Changing a nanobody against a Pseudomonas DUF1795 protein

The target, a DUF1795 domain-containing protein from Pseudomonas: MSDNDRLKSRITFKSSEFFTFPETDEHYRATVKLTPSRLIRVTLSDFKASFTTQQVYEIATGLINAVISSFDHNHSKPDKSKVQSAHDHWTALILRHNPFGSHQTSDLLHVVSTGRNFLMEGALLDPEPMVEFGDGEEPIYEFQIRLDGQYVIMSFGWVSWSLRRSEAQWLAEQLWTAVFLATKPKAQINQERAKGVCAI

The starting binder, a nanobody: QVQLVETGGGLVQAGGSLRLSCAASGNTFGIFIMGWFRQAPGKQRELVAAIFSGGTTIYADSVKGRFTISRDNTKGSVYLQMNSLKPEDTAVYYCAALQFSYDFNAETYWGRGTQVTVSS

The two are predicted to dock like this:
Amino acid sequence: MSDNDRLKSRITFKSSEFFTFPETDEHYRATVKLTPSRLIRVTLSDFKASFTTQQVYEIATGLINAVISSFDHNHSKPDKSKVQSAHDHWTALILRHNPFGSHQTSDLLHVVSTGRNFLMEGALLDPEPMVEFGDGEEPIYEFQIRLDGQYVIMSFGWVSWSLRRSEAQWLAEQLWTAVFLATKPKAQINQERAKGVCAI
Amino acid sequence: QVQLVETGGGLVQAGGSLRLSCAASGNTFGIFIMGWFRQAPGKQRELVAAIFSGGTTIYADSVKGRFTISRDNTKGSVYLQMNSLKPEDTAVYYCAALQFSYDFNAETYWGRGTQVTVSS
Repeated sequence: MSDNDRLKSRITFKSSEFFTFPETDEHYRATVKLTPSRLIRVTLSDFKASFTTQQVYEIATGLINAVISSFDHNHSKPDKSKVQSAHDHWTALILRHNPFGSHQTSDLLHVVSTGRNFLMEGALLDPEPMVEFGDGEEPIYEFQIRLDGQYVIMSFGWVSWSLRRSEAQWLAEQLWTAVFLATKPKAQINQERAKGVCAI
Repeated sequence: QVQLVETGGGLVQAGGSLRLSCAASGNTFGIFIMGWFRQAPGKQRELVAAIFSGGTTIYADSVKGRFTISRDNTKGSVYLQMNSLKPEDTAVYYCAALQFSYDFNAETYWGRGTQVTVSS
């Protein structure tokens, strides 16, 4: 078995679920896939985009915080440093290290408001777009996560998805799982380096 | 406040099995991840396995195929089935939970730990 086959096998991840359009009850497929280039591909019906692990971590964190905020509460402005610190600590414990460094969470995404008016927004670059962009156009999406009642509204440019809490939570879980798989722990990195030296 | 209580640790021979349990009590709303970490003497605490509230699981490579994490349908309990135990699995095992709350807040809770000793 070649090292390339072994590495490819250990990096692959694909998870799919059927989501539902709220107005029609029609189903569409949501897919999270880890690509060979260690990007994370998100598919929602016909929408397809690929993102870095840092971008996906921010999206997943936003989704679960929107789900939490959709419940009945009334709170003040967010303390972004406390939330980011707790997320980084848990991520480092899961991944054995902080894959994004201290305070490497995106300046591209930020929480504007919390509670029932939850809004997180910014811009996301797709480094490997699956659709053609016009000449000189960058594959950048204006991105939002906001609430509409109990629905989590996630937008990529002009396209919006109304997600039920369970759908948003499922998506967040798959996104964090993909980040974990794409982000090797320090011990795992050292083991693979040793195998590469010994196998070569 | 969330309180985590581990049970099921002990002494076992290599090749044996143990089942760890962790029960969460108190205000458990918003617990997103529960899991197990372990710390051997002189080493850093490391992830063993985690389970999301929706059922997705994550395992450290060193335990894949030997350990199974599961969540009780009654909610608030998580289990770690440890099979084919090796001396290098000897450690204090800690239950942990990540709880999200309103205002984009999160907190991590830890149990007191339970000793697992695998003799050769």

The site is largely helical, with hydrophobic target residues such as Ile64, Trp90 and Trp176, polar ones such as Asn65 and Glu173, and a loop around His75. Both chains are numbered sequentially, without an antibody scheme. All structures and binding effects here are computed predictions, not experimental findings. Each round is compared with the parent sequence, the best design so far.

Problem: Is Gly54 to Pro in the binder's CDR2, with Thr108 to Ser in CDR3, a downgrade?

Solution: Yes, a large predicted downgrade, with no reliable pose. In the parent, the Gly54 backbone hydrogen-bonds to target Glu173, and Thr108 rests on target His89 and Trp90. Proline lacks a backbone NH and serine lacks threonine's methyl, so either could be responsible.

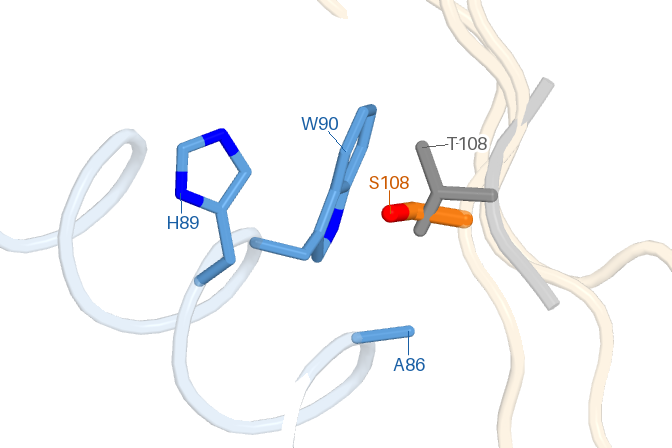
Thr108 to Ser near target His89 and Trp90, with the old side chain gray, the new one orange and target residues blue. Dashes in these pictures mark polar contacts in a single prediction; a bond that most other predictions lack is treated as absent in the text.

Problem: Consider Phe32 to Arg in CDR1, with Tyr102 to Asp in CDR3. Do they raise, lower or preserve binding?

Solution: They sharply lower predicted binding, leaving no convincing complex. Phe32 lies against target Ile64, Glu173 and Trp176, and Tyr102 against target Ile68, Phe71 and His73. Charges probably suit these largely nonpolar surfaces poorly.

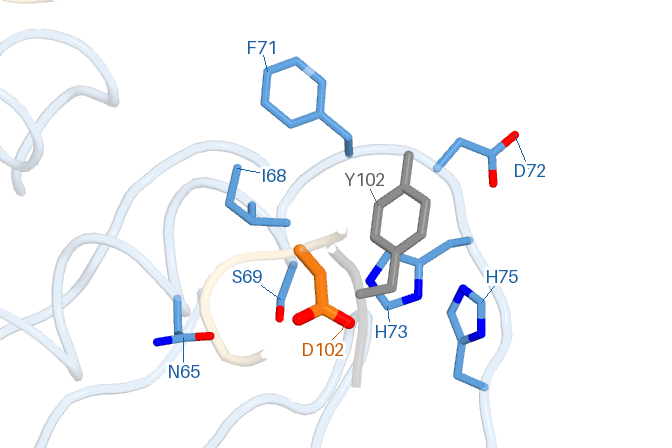
Tyr102 to Asp, overlaid on the parent's pose, near target Ile68, Phe71 and His73.

Problem: Is a binder with Tyr102 to Lys, Phe104 to Ser and Ala106 to Leu worse than its parent?

Solution: Yes, it is predicted to be far worse, and its placement is uncertain. Phe104 in CDR3 covers target Thr61, Asn65, Val83, Val111 and Phe118, which serine is probably too small to do. The Tyr102 ring also goes, while Ala106 only grazes the target.

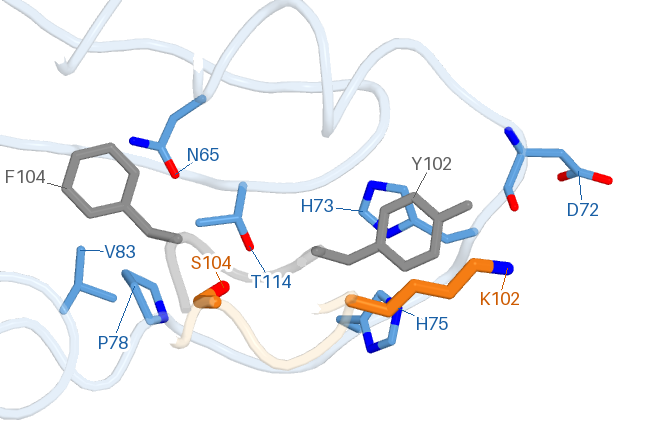
Phe104 to Ser and Tyr102 to Lys, overlaid on the parent's pose, near target Asn65, His73 and Val83.

Problem: Should Phe100 to Tyr with Ala106 to Ser, both in CDR3, count as a downgrade?

Solution: No, a predicted upgrade, and this becomes the parent sequence. Tyr100 retains packing on target Ile64, Asn65, Ile68 and His87, gives up target Trp176, and adds a hydrogen bond to His87. Ser106 remains peripheral. The new bond may explain the gain, though the substitutions are not tested separately.

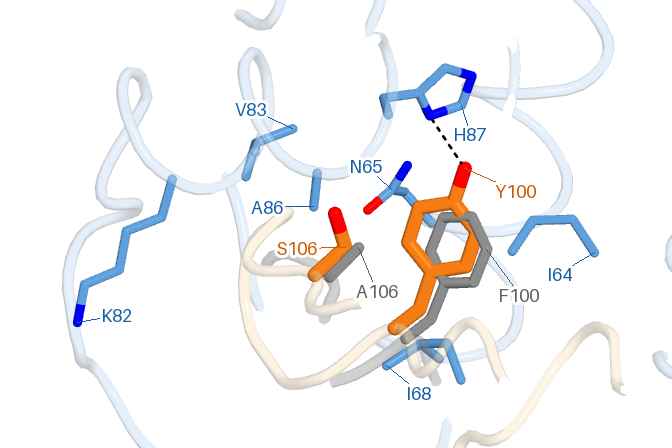
Phe100 to Tyr and Ala106 to Ser near target Ile64, Asn65, Ile68 and His87.

Problem: Take Gly54 to Leu with Tyr102 to Val. Does binding rise, fall or hold?

Solution: Predicted binding falls steeply, with no dependable pose. Tyr102 only brushes target Ile68, Asp72 and Asn74 in this parent, so there is little packing to lose. Leucine may disturb the CDR2 backbone where it meets target Glu173.

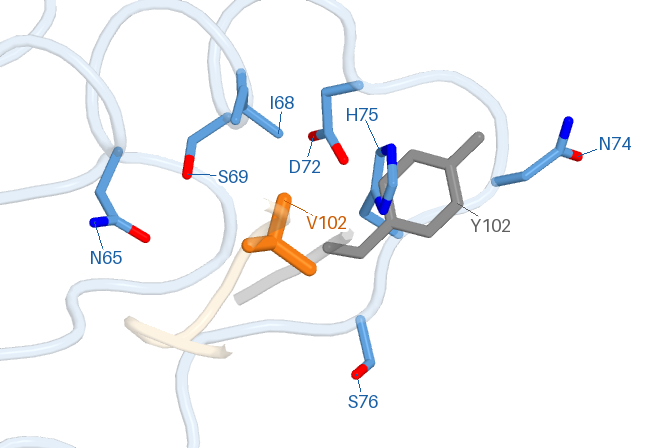
Tyr102 to Val near target Ile68, Asp72 and Asn74.

Problem: Does the binder do worse with Gly54 to Arg and Ala96 to Leu?

Solution: Yes, much worse in the prediction, which finds no clear binding mode. Arginine could in principle pair with target Glu173, but the existing bond uses the Gly54 backbone. Ala96 in CDR3 already touches target Trp90, so leucine may crowd it.

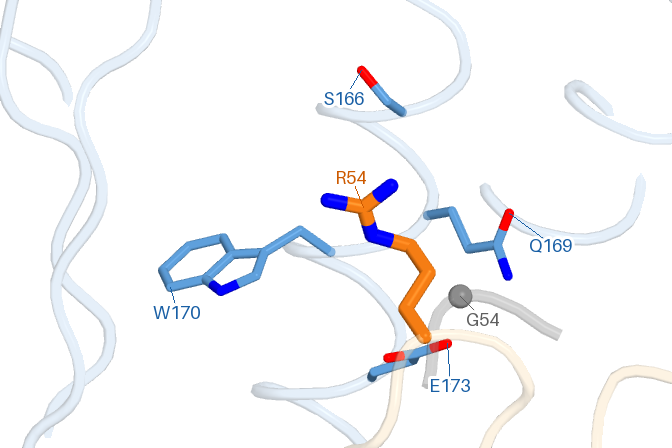
Gly54 to Arg near target Gln169, Trp170 and Glu173.

Problem: We would like to know whether Ile58 to Thr with Tyr102 to Lys is a step down.

Solution: Yes, a large predicted step down, without a trustworthy pose. Ile58 in CDR2 leans on target Phe180, and threonine offers that ring less hydrophobic surface. Lys102 adds a charge near target Ile68 and may share the blame.

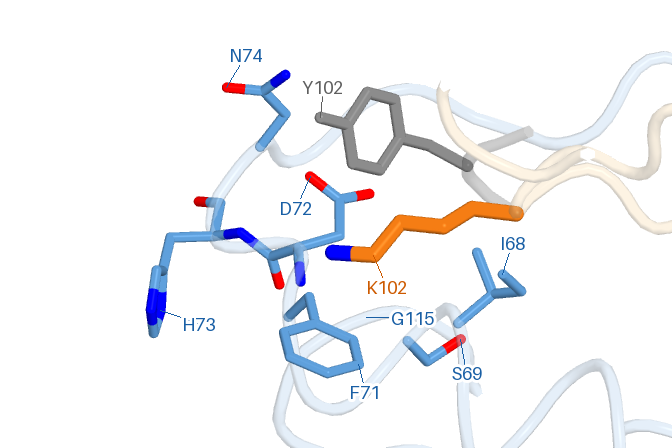
Tyr102 to Lys, overlaid on the parent's pose, near target Ile68, Asp72 and Asn74.

Problem: Consider Phe32 to Trp with Asp103 to Met. What happens to binding?

Solution: It is predicted to drop sharply, and no firm pose emerges. Asp103 in CDR3 touches target Pro78 and hydrogen-bonds to target Thr114 and the Gly115 backbone, bonds that methionine is ill-equipped to replace. Tryptophan may also be too bulky beside target Ile64 and Trp176.

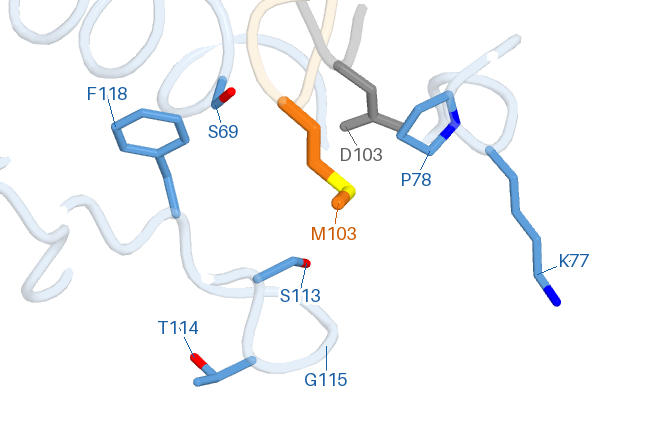
Asp103 to Met near target Pro78, Thr114 and Gly115.

Problem: Is the variant with Ser101 to Trp, Phe104 to Met and Ser106 to Met worse at binding?

Solution: No, it is predicted to be better, and all three CDR3 substitutions carry forward. Ser101 hardly reaches target Ile68, whereas Trp101 lies against the target loop at His75, Ser76 and Pro78. Met104 keeps the backbone bond to target Asn65 and packing on Val111, trading Val83 and Phe118 for Thr61. Met106 settles on target His87 as Tyr100 loses its packing there. The added loop contact is a plausible contributor.

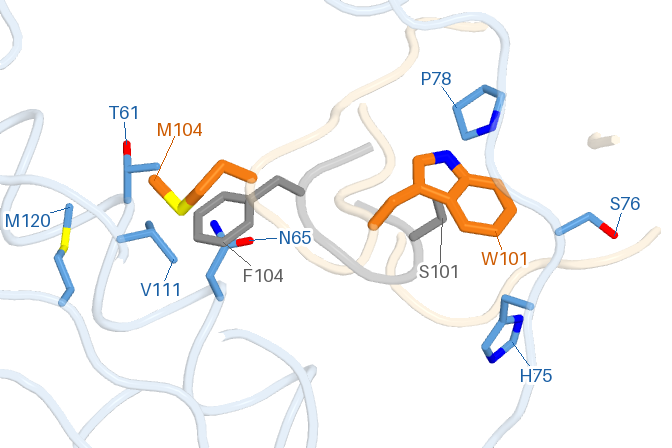
Phe104 to Met and Ser101 to Trp near target Thr61, Asn65, His75, Pro78 and Val111.

Problem: Should Phe32 to Val with Trp101 to Ile be considered a downgrade?

Solution: Yes, a severe one by prediction, with no credible pose. Both substitutions replace rings with smaller, branched side chains. Val32 may not span target Ile64 and Trp176, and Ile101 may cover less of the target loop at His75 and Pro78.

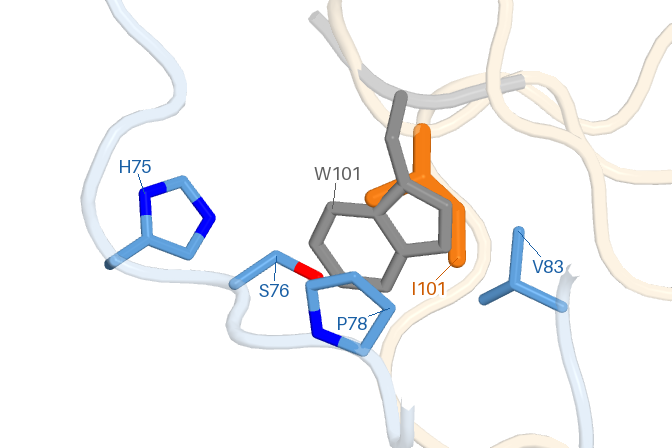
Trp101 to Ile near target His75, Ser76 and Pro78.

Problem: Consider Tyr102 to Gly with Met106 to Ser. Is binding raised, lowered or preserved?

Solution: Predicted binding is raised, and this becomes the parent sequence. Tyr102 packs on target Ser69 and Gly115, whereas Gly102 makes backbone hydrogen bonds to target Asn65 and Ser69. Ser106 gives up target His87 and has no lasting contact. Nearby, Tyr100 trades target Ile68 for Asn65, the Asp103 backbone also bonds to Asn65, and Met104 reaches target Met120. Glycine may let CDR3 settle closer to the helix, though its effect is not isolated.

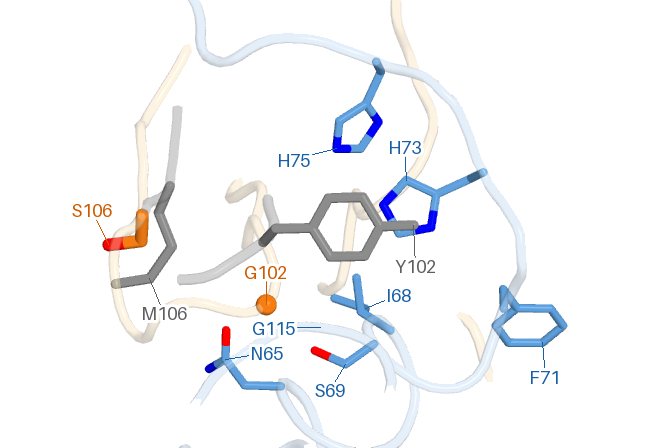
Tyr102 to Gly and Met106 to Ser, with target Asn65, Ile68, Ser69 and Gly115.

Problem: Are Phe29 to Asp, Trp101 to Gly and Asp103 to Gly together worse than the parent?

Solution: Yes, far worse for predicted binding, and the pose moves. Phe29 in CDR1 covers target Ile68, Phe71, His73 and His75, while Asp29 holds nothing consistently. Gly101 loses the packing on target Lys77 and Pro78. Gly103 gains a backbone bond to target Ser69 but loses the Lys77 salt bridge and the Asn65 and Thr114 contacts. Met104 loses its Asn65 bond too, and Tyr100 regaining target Ile68 apparently cannot compensate.

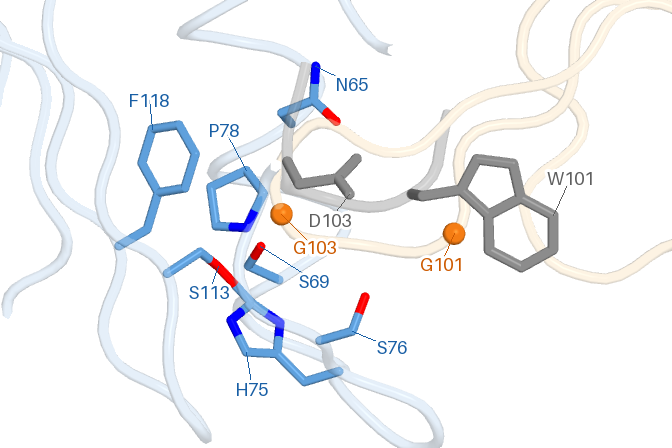
Trp101 to Gly and Asp103 to Gly near target Asn65, Ser69 and Pro78.

Problem: Does combining Phe52 to Leu, Tyr100 to His and Gly102 to Ile amount to a downgrade?

Solution: Yes, a major predicted downgrade, with the pose unresolved. Smaller side chains may weaken the packing of Phe52 (CDR2) on target Glu173 and Trp176, and of Tyr100 on target Thr61, Ile64 and Asn65. Isoleucine also adds bulk where the Gly102 backbone meets the helix.

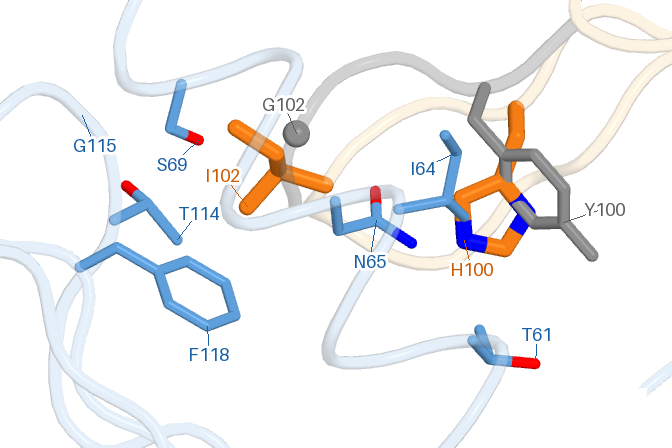
Tyr100 to His and Gly102 to Ile, overlaid on the parent's pose, near target Ile64, Asn65 and Ser69.

Problem: Take Tyr100 to Asn with Glu107 to Trp. Does binding improve, suffer or stay level?

Solution: It is predicted to suffer badly, with no assured placement. Asparagine probably cannot replace a ring against target Thr61, Ile64 and Asn65. Glu107 in CDR3 touches target Pro78, and tryptophan might compete there with the binder's Trp101.

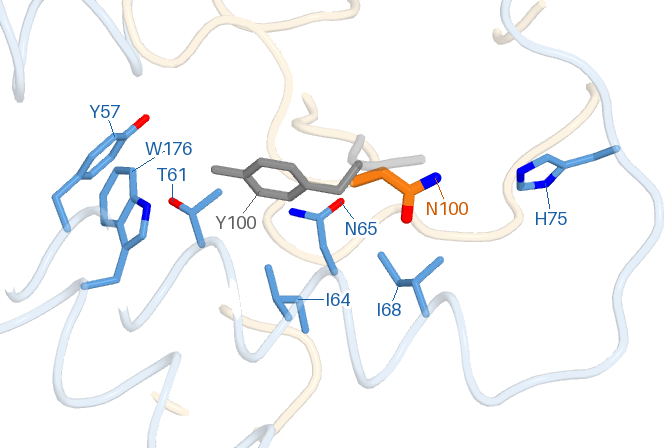
Tyr100 to Asn, overlaid on the parent's pose, near target Thr61, Ile64 and Asn65.

Problem: Is the binder worse with Gly55 to Trp in CDR2 and Tyr109 to Gln in CDR3?

Solution: Yes, much worse as modelled, lacking a reliable pose. Gly55 only skims target Glu173, and Tyr109 target Pro78, so the contacts do not explain this. The binder's own loop shapes may be affected.

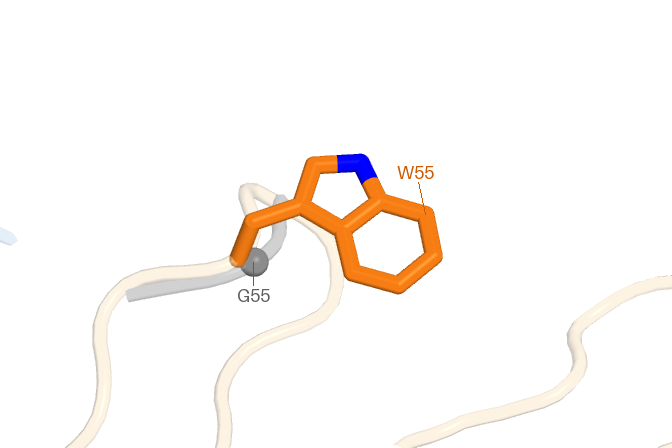
Gly55 to Trp, overlaid on the parent's pose, with no target residue near enough to draw.

Problem: Should Gly54 to Tyr with Thr108 to Asn be considered a step down?

Solution: Yes, a large predicted decline, with no convincing pose. Asparagine may fit target Trp90 less well than Thr108 does, and tyrosine may disturb the backbone bond to target Glu173. Every Gly54 replacement fares badly, though always alongside another substitution.

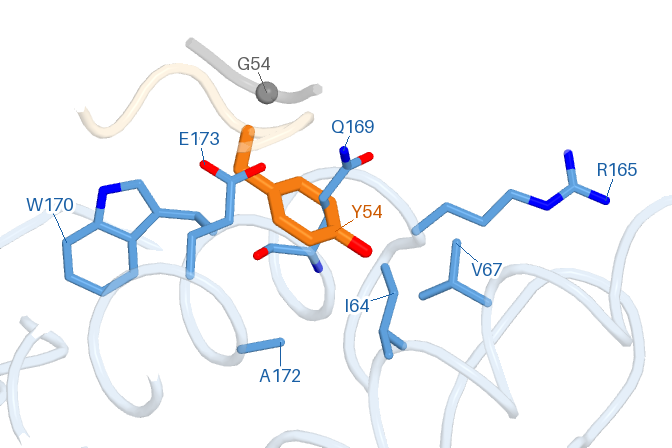
Gly54 to Tyr, overlaid on the parent's pose, near target Gln169, Trp170 and Glu173.

The best design overall carries Phe100 to Tyr, Ser101 to Trp, Tyr102 to Gly, Phe104 to Met and Ala106 to Ser. It is predicted to bind far better than the start, with a confidently modelled interface.

Its sequence: QVQLVETGGGLVQAGGSLRLSCAASGNTFGIFIMGWFRQAPGKQRELVAAIFSGGTTIYADSVKGRFTISRDNTKGSVYLQMNSLKPEDTAVYYCAALQYWGDMNSETYWGRGTQVTVSS

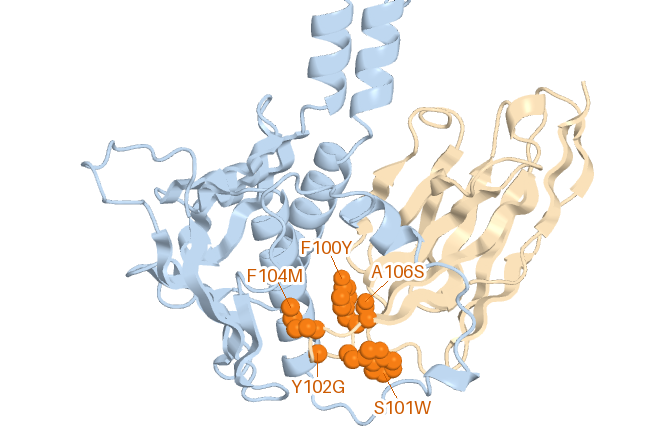
The final complex, with the target pale blue, the binder pale orange and side chains that differ from the start as orange spheres.

The predictions favor hydrophobic cover for this target's helices: binder Phe32 and Phe52 on target Trp176, Ile33, Phe37, Ala96 and Leu98 on target Trp90, and Ile58 on target Phe180. Binder Phe29 supplies a ring for target Ile68 and Phe71, while binder Gly54 and Thr56 hydrogen-bond to target Glu173.

In CDR3, they favor Tyr100 against target Ile64, Trp101 against target Pro78, Asp103 paired with target Lys77, and hydrophobic Met104 reaching target Val111 and Met120. With Gly102 in place, the backbone of binder residues 102 to 104 bonds to target Asn65. Binder position 106 needs no steady contact.

The predictions disfavor variants that replace binder Gly54 or Gly55, exchange Phe32, strip the rings from Phe29, Tyr100 or Trp101, remove Asp103, or put a charged or branched residue at 102. Since the substitutions always come in groups, these cautions are inferences about each position.